The starting design is an antibody Fv that sits against an ABM domain-containing protein from Bacteroidota, mostly through its heavy-chain loops. All structures and binding effects here are computed, and none has been measured.

Target sequence: MEKFILIIKFETEEKNKDRFLQELINLFHQLYKNEENFVKASIHQNEHNKNEILVYEVWKNISFEDFITIQLKKQYALEWEKLLVEMDIKREPKVYSTLANFNS

Starting design: VH: QVQLVQSGAEVKKPGSSVKVSCKASGGGFGIQAIHWVRQAPGQGLEWMGGILPYFGLTDYNQRFKGRVTITADESTSTAYMELSSLRSEDTAVYYCARESEEYENGKSFEYWGQGTLVTVSS VL: DIVMTQTPLSLSVTPGQPASISCRSSQSLLDKDNNYGLHWYLQKPGQSPQLLIYFASKRASGVPDRFSGSGSGTDFTLKISRVEAEDVGVYYCMQSVKAPHTFGQGTKLEIK

Here is the predicted structure of the unmutated complex.
């Protein structure tokens, strides 16, 4: 089973953080409902900088190349990009492969 | 509305390098690829390479391998093309272009910068 | 590399008359999603290229309906039903199926 991890750091501002979080949660509800290759996500806040939001996403059964060419071209991704521009929110994505899992 | 604004014209000597910038505004910067296309005087269009800014992923025309470096800075919504070891035949107008938002798997170039003339002469 | 060959390389057309430009590729431009990755651009004198037609037959936003594209496989055609003075420039086809992306040589359209 092919999996990859996408970790995205967002820089928000006090004035737009609540709206940003609402739209981000709405996006993940859409992904969970509609995208068979989406596994899960979690949204985290930096305890020492409340405007920094970290997202952890897991995707399966899709290569990174196909994620770029298919998923990033879908309407939900286009809409999300428009929202980020509207809110003037910067982000820094990184892609990872899982080396080990430890579960409780 | 998407706009691409490029840096100004440059005159360079053979053996030097040039770095042309392309600043995007009026739309997202990140998930649509930015391409560089050049046009020598009186000639047609030649694709040099491109970048997907979101992941910094590049693809180059092998004709230019080793001489072209394409980068992007998402924080400033700016892409860059650096061409090294310049020769007189590198005299051209250099365009940046961005892929359309409306095309799944489409790589048509819907938005174009105004072009940057690079003149290489002794 | 996929070679793109345009014919004719030059056209001189009386205003109001039709024009037709052919583009041939050295291999099929059918992509994995069953679209033809063939696009048409117009470069007006002193301007940057502008997109006219994408995926062989679809008009880009703001392009007049007198422009149409057709074709499949390796043979593609751009047609202008009634040429106007503003249509002067050089027309290029481009393939986006396989890197390096390649352009035809261009077809210069002039008013007679």

Binder residues carry H: or L: for the heavy or light chain, and target residues have no prefix. Numbering runs sequentially along each chain.

In CDR-H2, H:L52, H:Y54, H:F55 and H:L57 cover a largely hydrophobic patch that includes L6, F64, I68, L72 and P93. H:I31 in CDR-H1 rests against L72, A77 and E81. Salt bridges join H:E74 to R91, H:E99 to K73 and L:K32 to D66. Each step is compared with the reference, the best design so far.

## Step 1: H:Y54L

What does H:Y54L do in CDR-H2? The variant is expected to be a stronger binder and becomes the reference. Tyrosine lies against L72, R91 and P93, while leucine keeps R91 and P93. A smaller nonpolar side chain may fit this spot more comfortably.

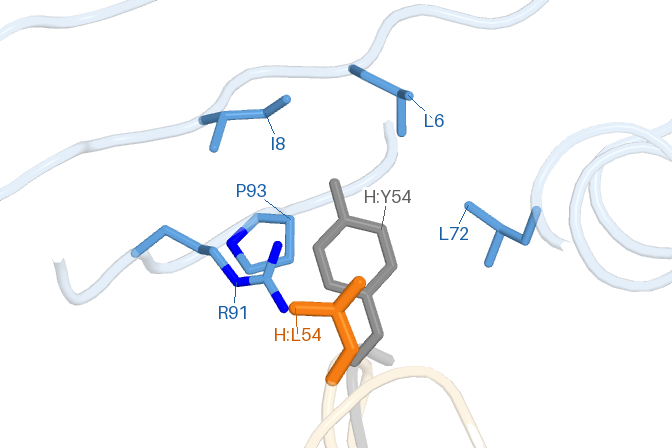
H:Y54L near L72, R91 and P93, with the old side chain in gray, the new one in orange and target residues in blue. Only one of the repeated predictions is pictured each time, with dashes for its possible hydrogen bonds; the text follows the consensus of the predictions, so the two can differ.

## Step 2: H:G28V

How does H:G28V in CDR-H1 fare? A stronger binder is expected, so the mutation is kept. Glycine only grazes E81 and V85, whereas valine settles against E81 and K82, probably using the carbon stretches of these charged helix residues.

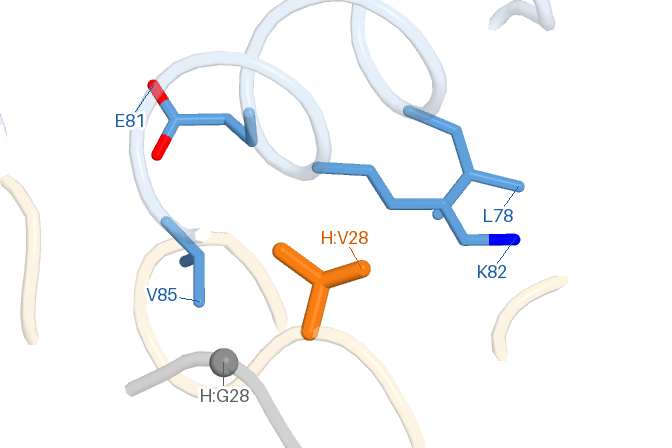
H:G28V with L78, E81, K82 and V85.

## Step 3: L:K98Q

Does L:K98Q in CDR-L3 matter? Predicted binding is about the same, and the reference stays. Neither lysine nor glutamine makes lasting contact with the target.

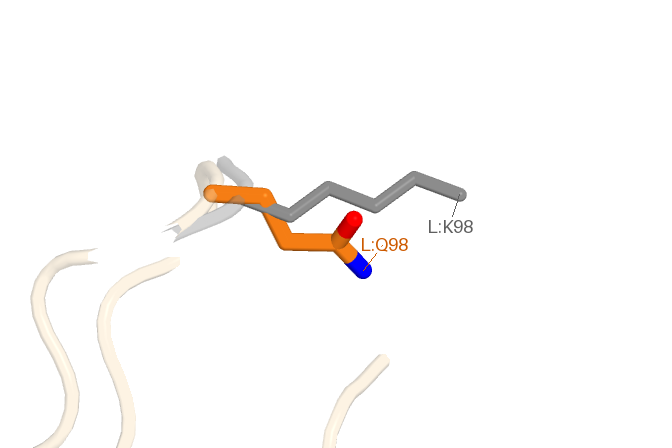
L:K98Q, with no target residue close enough to draw.

## Step 4: H:L57Y

What about H:L57Y in CDR-H2? It is expected to be a comparable binder and is not kept. Leucine touches F64, but tyrosine finds no stable partner. Meanwhile H:F55 gains contact with V95, which may offset the loss.

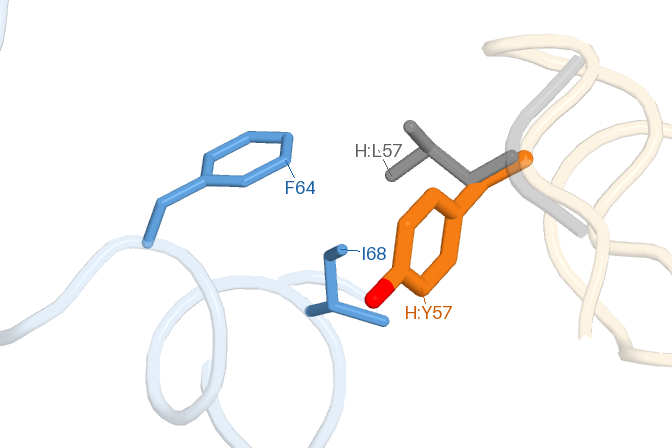
H:L57Y beside F64 and I68.

## Step 5: H:Y103L

How does CDR-H3 respond to H:Y103L? Expected binding hardly moves, so tyrosine stays. The ring lies on I70 and leucine leans on K73 instead, apparently an even trade.

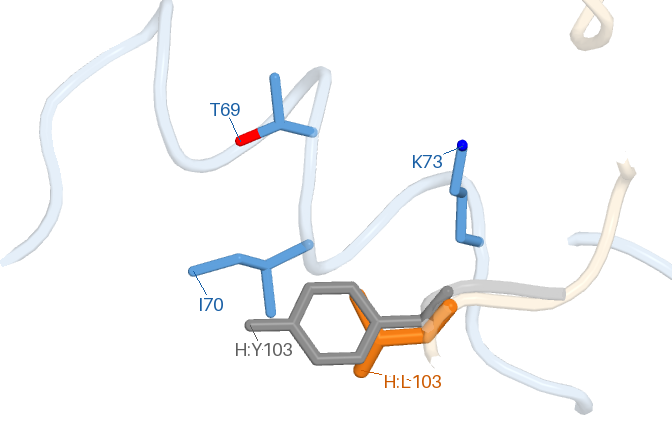
H:Y103L with T69, I70 and K73.

## Step 6: H:L54A

What follows from H:L54A in CDR-H2? This design is expected to be a stronger binder and takes over as the reference. Leucine at this stage contacts L72, R91 and P93, while alanine merely brushes the last two. Reduced contact does not explain a gain, though less bulk may let the surrounding loop sit better.

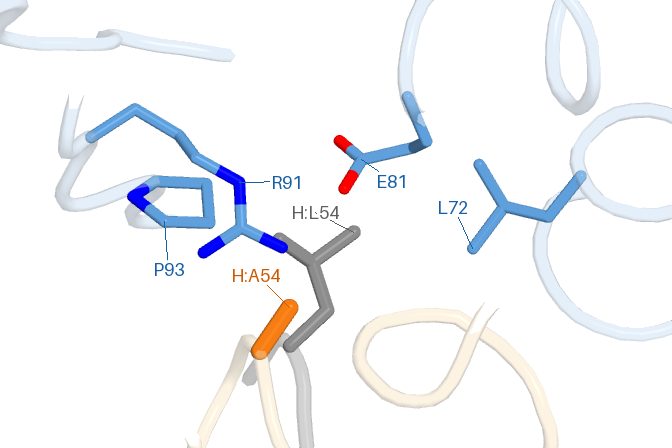
H:L54A with L72, E81, R91 and P93.

## Step 7: L:K98Q

Does L:K98Q behave differently on the updated reference? No, an equivalent binder is again expected, and lysine remains. Both side chains still lack a consistent partner on the target.

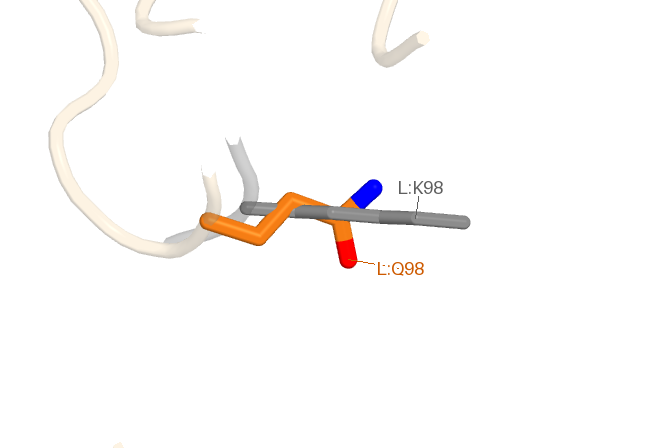
L:K98Q, with no target residue within drawing range.

## Step 8: H:G30Y + H:F55L

What happens when H:G30Y + H:F55L alters CDR-H1 and CDR-H2 together? The result is expected to be a far weaker binder and is dropped. In the reference, H:G30 skims R91 and H:F55 presses against L6, F64 and P93. The variant cannot be placed reliably, so its contacts are unknown. Crowding at H:30 or loss of the ring at H:55 could each be responsible.

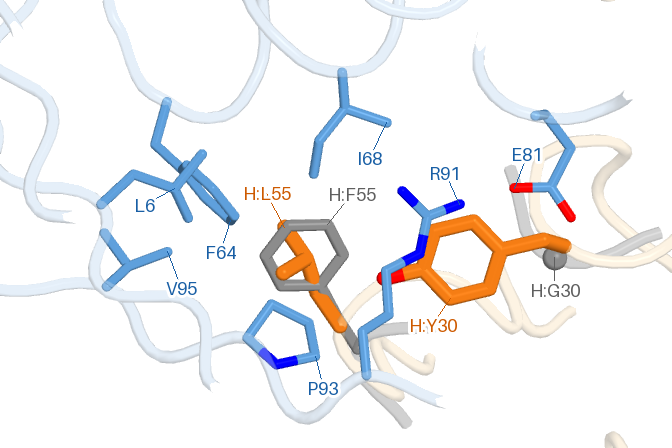
H:G30Y + H:F55L with target residues including L6, F64, R91 and P93.

## Step 9: H:I31K + H:Y103D

How does H:I31K + H:Y103D play out in CDR-H1 and CDR-H3? A much weaker binder is expected, and the reference stands. H:I31 normally nestles among L72, A77, L78 and E81, and H:Y103 lies along I70 and K73. The variant has no dependable modelled placement. Burying charges at these packing sites is probably costly, but neither mutation can be singled out.

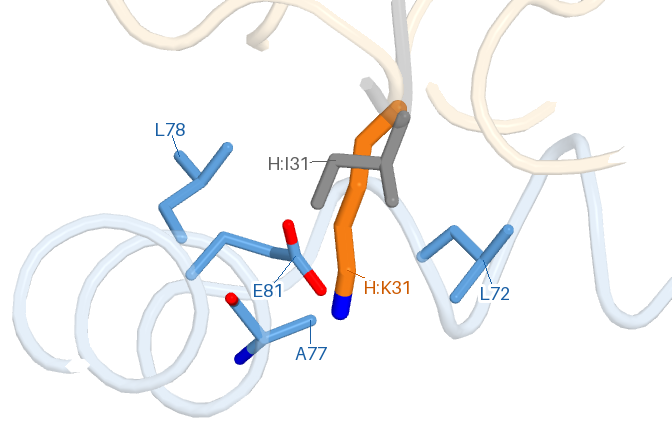
H:I31K, laid onto the earlier design's pose, with L72, A77, L78 and E81.

## Step 10: H:Y103W

What does a larger ring, H:Y103W, bring? Predicted binding is essentially unchanged, and the mutation is left out. Tryptophan touches I70 and K73 just as tyrosine does, reaching no new partner.

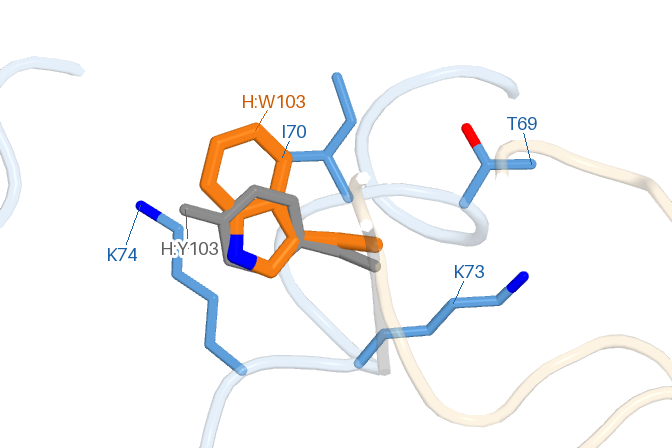
H:Y103W with T69, I70, K73 and K74.

## Step 11: H:Y103F

And removing the hydroxyl with H:Y103F? This too is expected to be a similar binder, so tyrosine remains. Phenylalanine keeps I70 and loses K73, suggesting that the position accepts a range of bulky hydrophobic side chains.

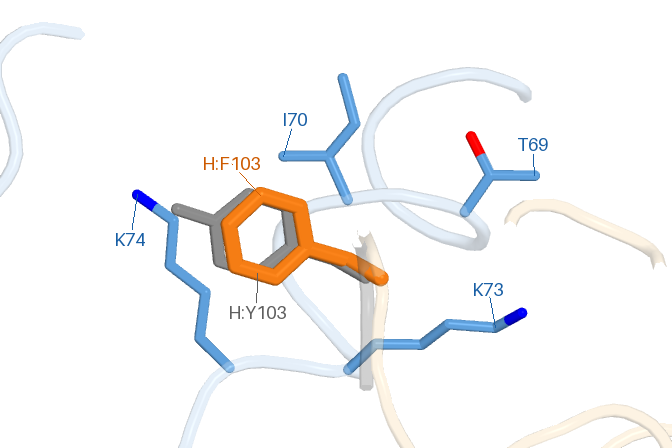
H:Y103F beside T69, I70, K73 and K74.

## Step 12: H:E102D + L:Y36N

What comes of H:E102D + L:Y36N, in CDR-H3 and CDR-L1? The pair is expected to make a stronger binder, and both mutations join the reference. Either acid at H:102 only grazes K73, and L:36 has no persistent target contact before or after. The contacts do not account for the gain.

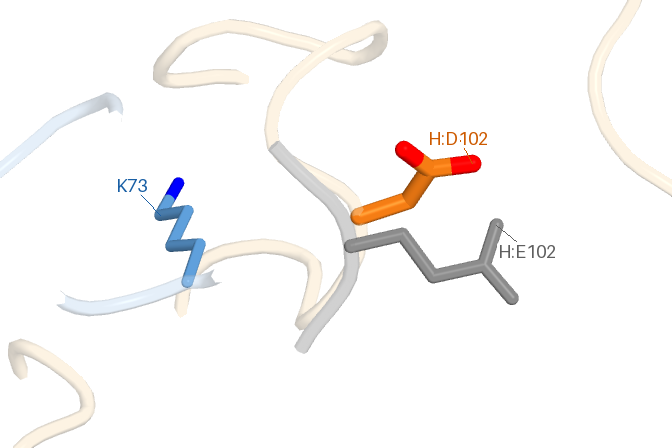
H:E102D next to K73.

## Step 13: H:G30S + H:L57Y

Where does H:G30S + H:L57Y lead? The variant is expected to be a weaker binder and is set aside. Serine replaces glycine's faint touch on R91 with hydrogen bonds to E81 and R91, and H:E74 no longer sits near the like-charged E81. Tyrosine, however, loses leucine's contact with F64.

Since H:L57Y alone is neutral in step 4, the serine may carry a cost, perhaps in loop shape or in shedding water. The reference has changed since then, so this remains an inference.

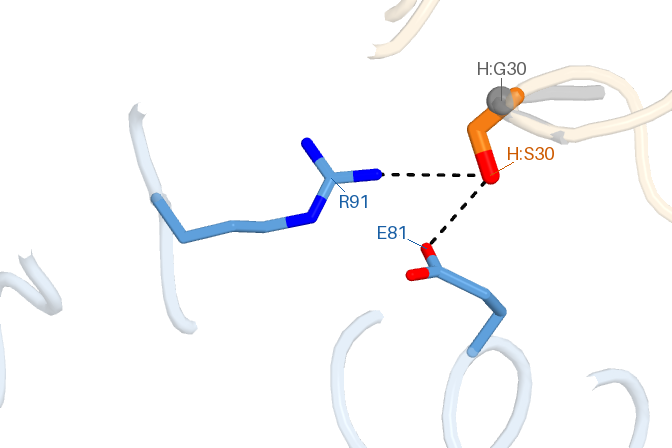
H:G30S with E81 and R91.

## Step 14: H:Q32I + H:S100A

What is the effect of H:Q32I + H:S100A, in CDR-H1 and CDR-H3? A stronger binder is expected, and both are carried forward. Glutamine scarcely reaches L78, whereas isoleucine rests against K73. Alanine preserves the backbone hydrogen bond from H:100 to K73, and H:E101 gains contact with L78. Closer packing around the lysine's carbon chain may help, though the credit cannot be divided.

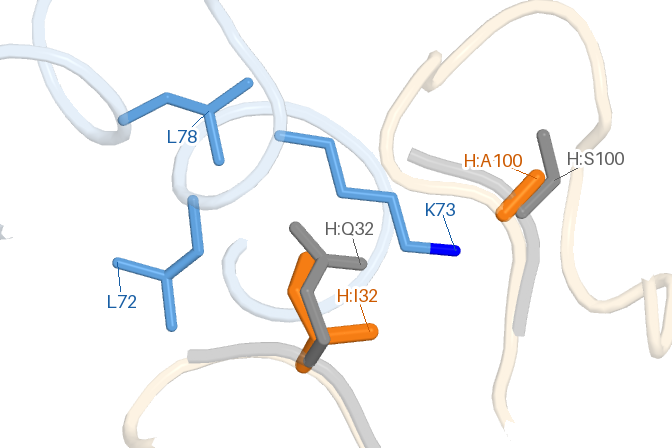
H:Q32I + H:S100A with L72, K73 and L78.

## Step 15: H:F55D

How does H:F55D in CDR-H2 compare? It is expected to be a far weaker binder and is discarded. Phenylalanine spans L6, F64, P93 and K94, while aspartate retains only P93. A new backbone hydrogen bond from H:G30 to E81 does not compensate. A short, charged side chain seems poorly suited to covering this greasy patch.

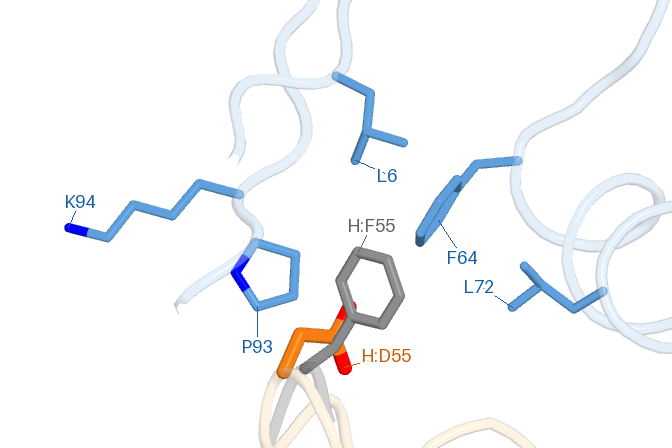
H:F55D with L6, F64, L72, P93 and K94.

## Step 16: H:A54I

What does H:A54I change next door? The expectation is a weaker binder, so alanine stays. Alanine now rests on P93, and isoleucine adds R91, while neighbouring H:F55 trades K94 for I68. The branched side chain may nudge that ring, in keeping with a preference for less bulk at H:54.

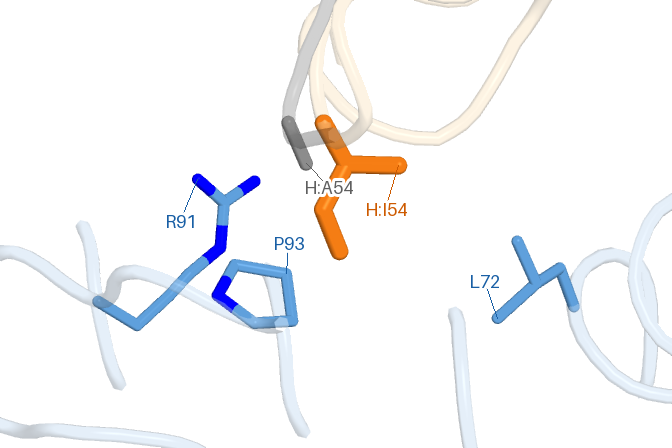
H:A54I with L72, R91 and P93.

## Step 17: H:L57Y

How does H:L57Y do on the present reference? It is expected to bind about equally well and is not adopted. Tyrosine now keeps leucine's contact with F64, touches V95 and hydrogen-bonds to the V95 backbone. These additions bring no clear predicted benefit.

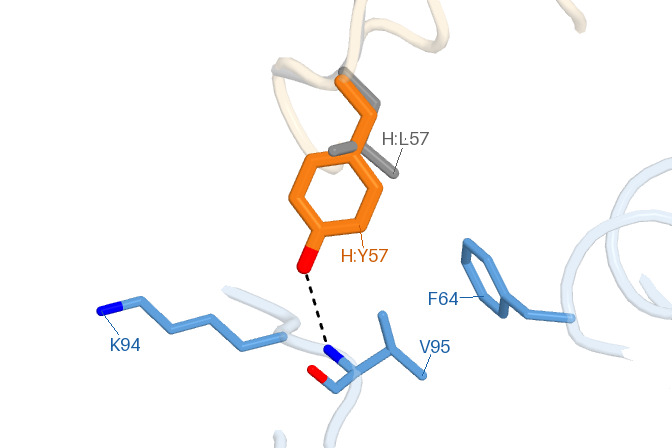
H:L57Y with F64, K94 and V95.

## What this target wants

The best design is the reference from step 14, which is expected to be a far stronger binder than the start. It carries H:G28V + H:Q32I + H:Y54A + H:S100A + H:E102D + L:Y36N.

Final design: VH: QVQLVQSGAEVKKPGSSVKVSCKASGGVFGIIAIHWVRQAPGQGLEWMGGILPAFGLTDYNQRFKGRVTITADESTSTAYMELSSLRSEDTAVYYCAREAEDYENGKSFEYWGQGTLVTVSS VL: DIVMTQTPLSLSVTPGQPASISCRSSQSLLDKDNNNGLHWYLQKPGQSPQLLIYFASKRASGVPDRFSGSGSGTDFTLKISRVEAEDVGVYYCMQSVKAPHTFGQGTKLEIK

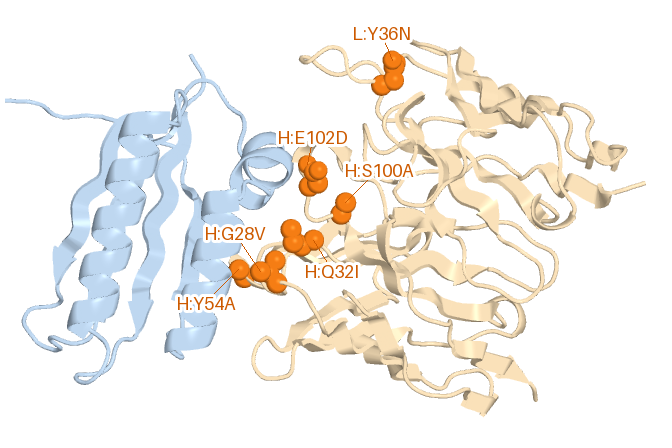
The final complex, with the target in pale blue, the binder in pale orange and side chains that differ from the start as orange spheres.

The predictions favor hydrophobic cover for the patch around L6, F64, I68 and P93: phenylalanine at H:55, a small alanine at H:54, and the retained leucines at H:52 and H:57. Along the target's helices, they favor valine at H:28, keep isoleucine at H:31, and accept an aromatic residue or leucine at H:103.

K73 is a hub, met by the H:E99 salt bridge, backbone hydrogen bonds from H:A100 and H:G106, and packing from H:I32 and H:Y103. The salt bridges from H:E74 to R91 and L:K32 to D66 persist, although no step tests them. H:Q32I + H:S100A and H:E102D + L:Y36N are supported only as pairs.

The predictions argue against aspartate at H:55 and bulk at H:54. Less certainly, because the mutations come in pairs, they discourage charges at H:31 and H:103, leucine at H:55, and replacing the glycine at H:30. Overall, they favor nonpolar side chains sized to their sites over simply adding hydrogen bonds.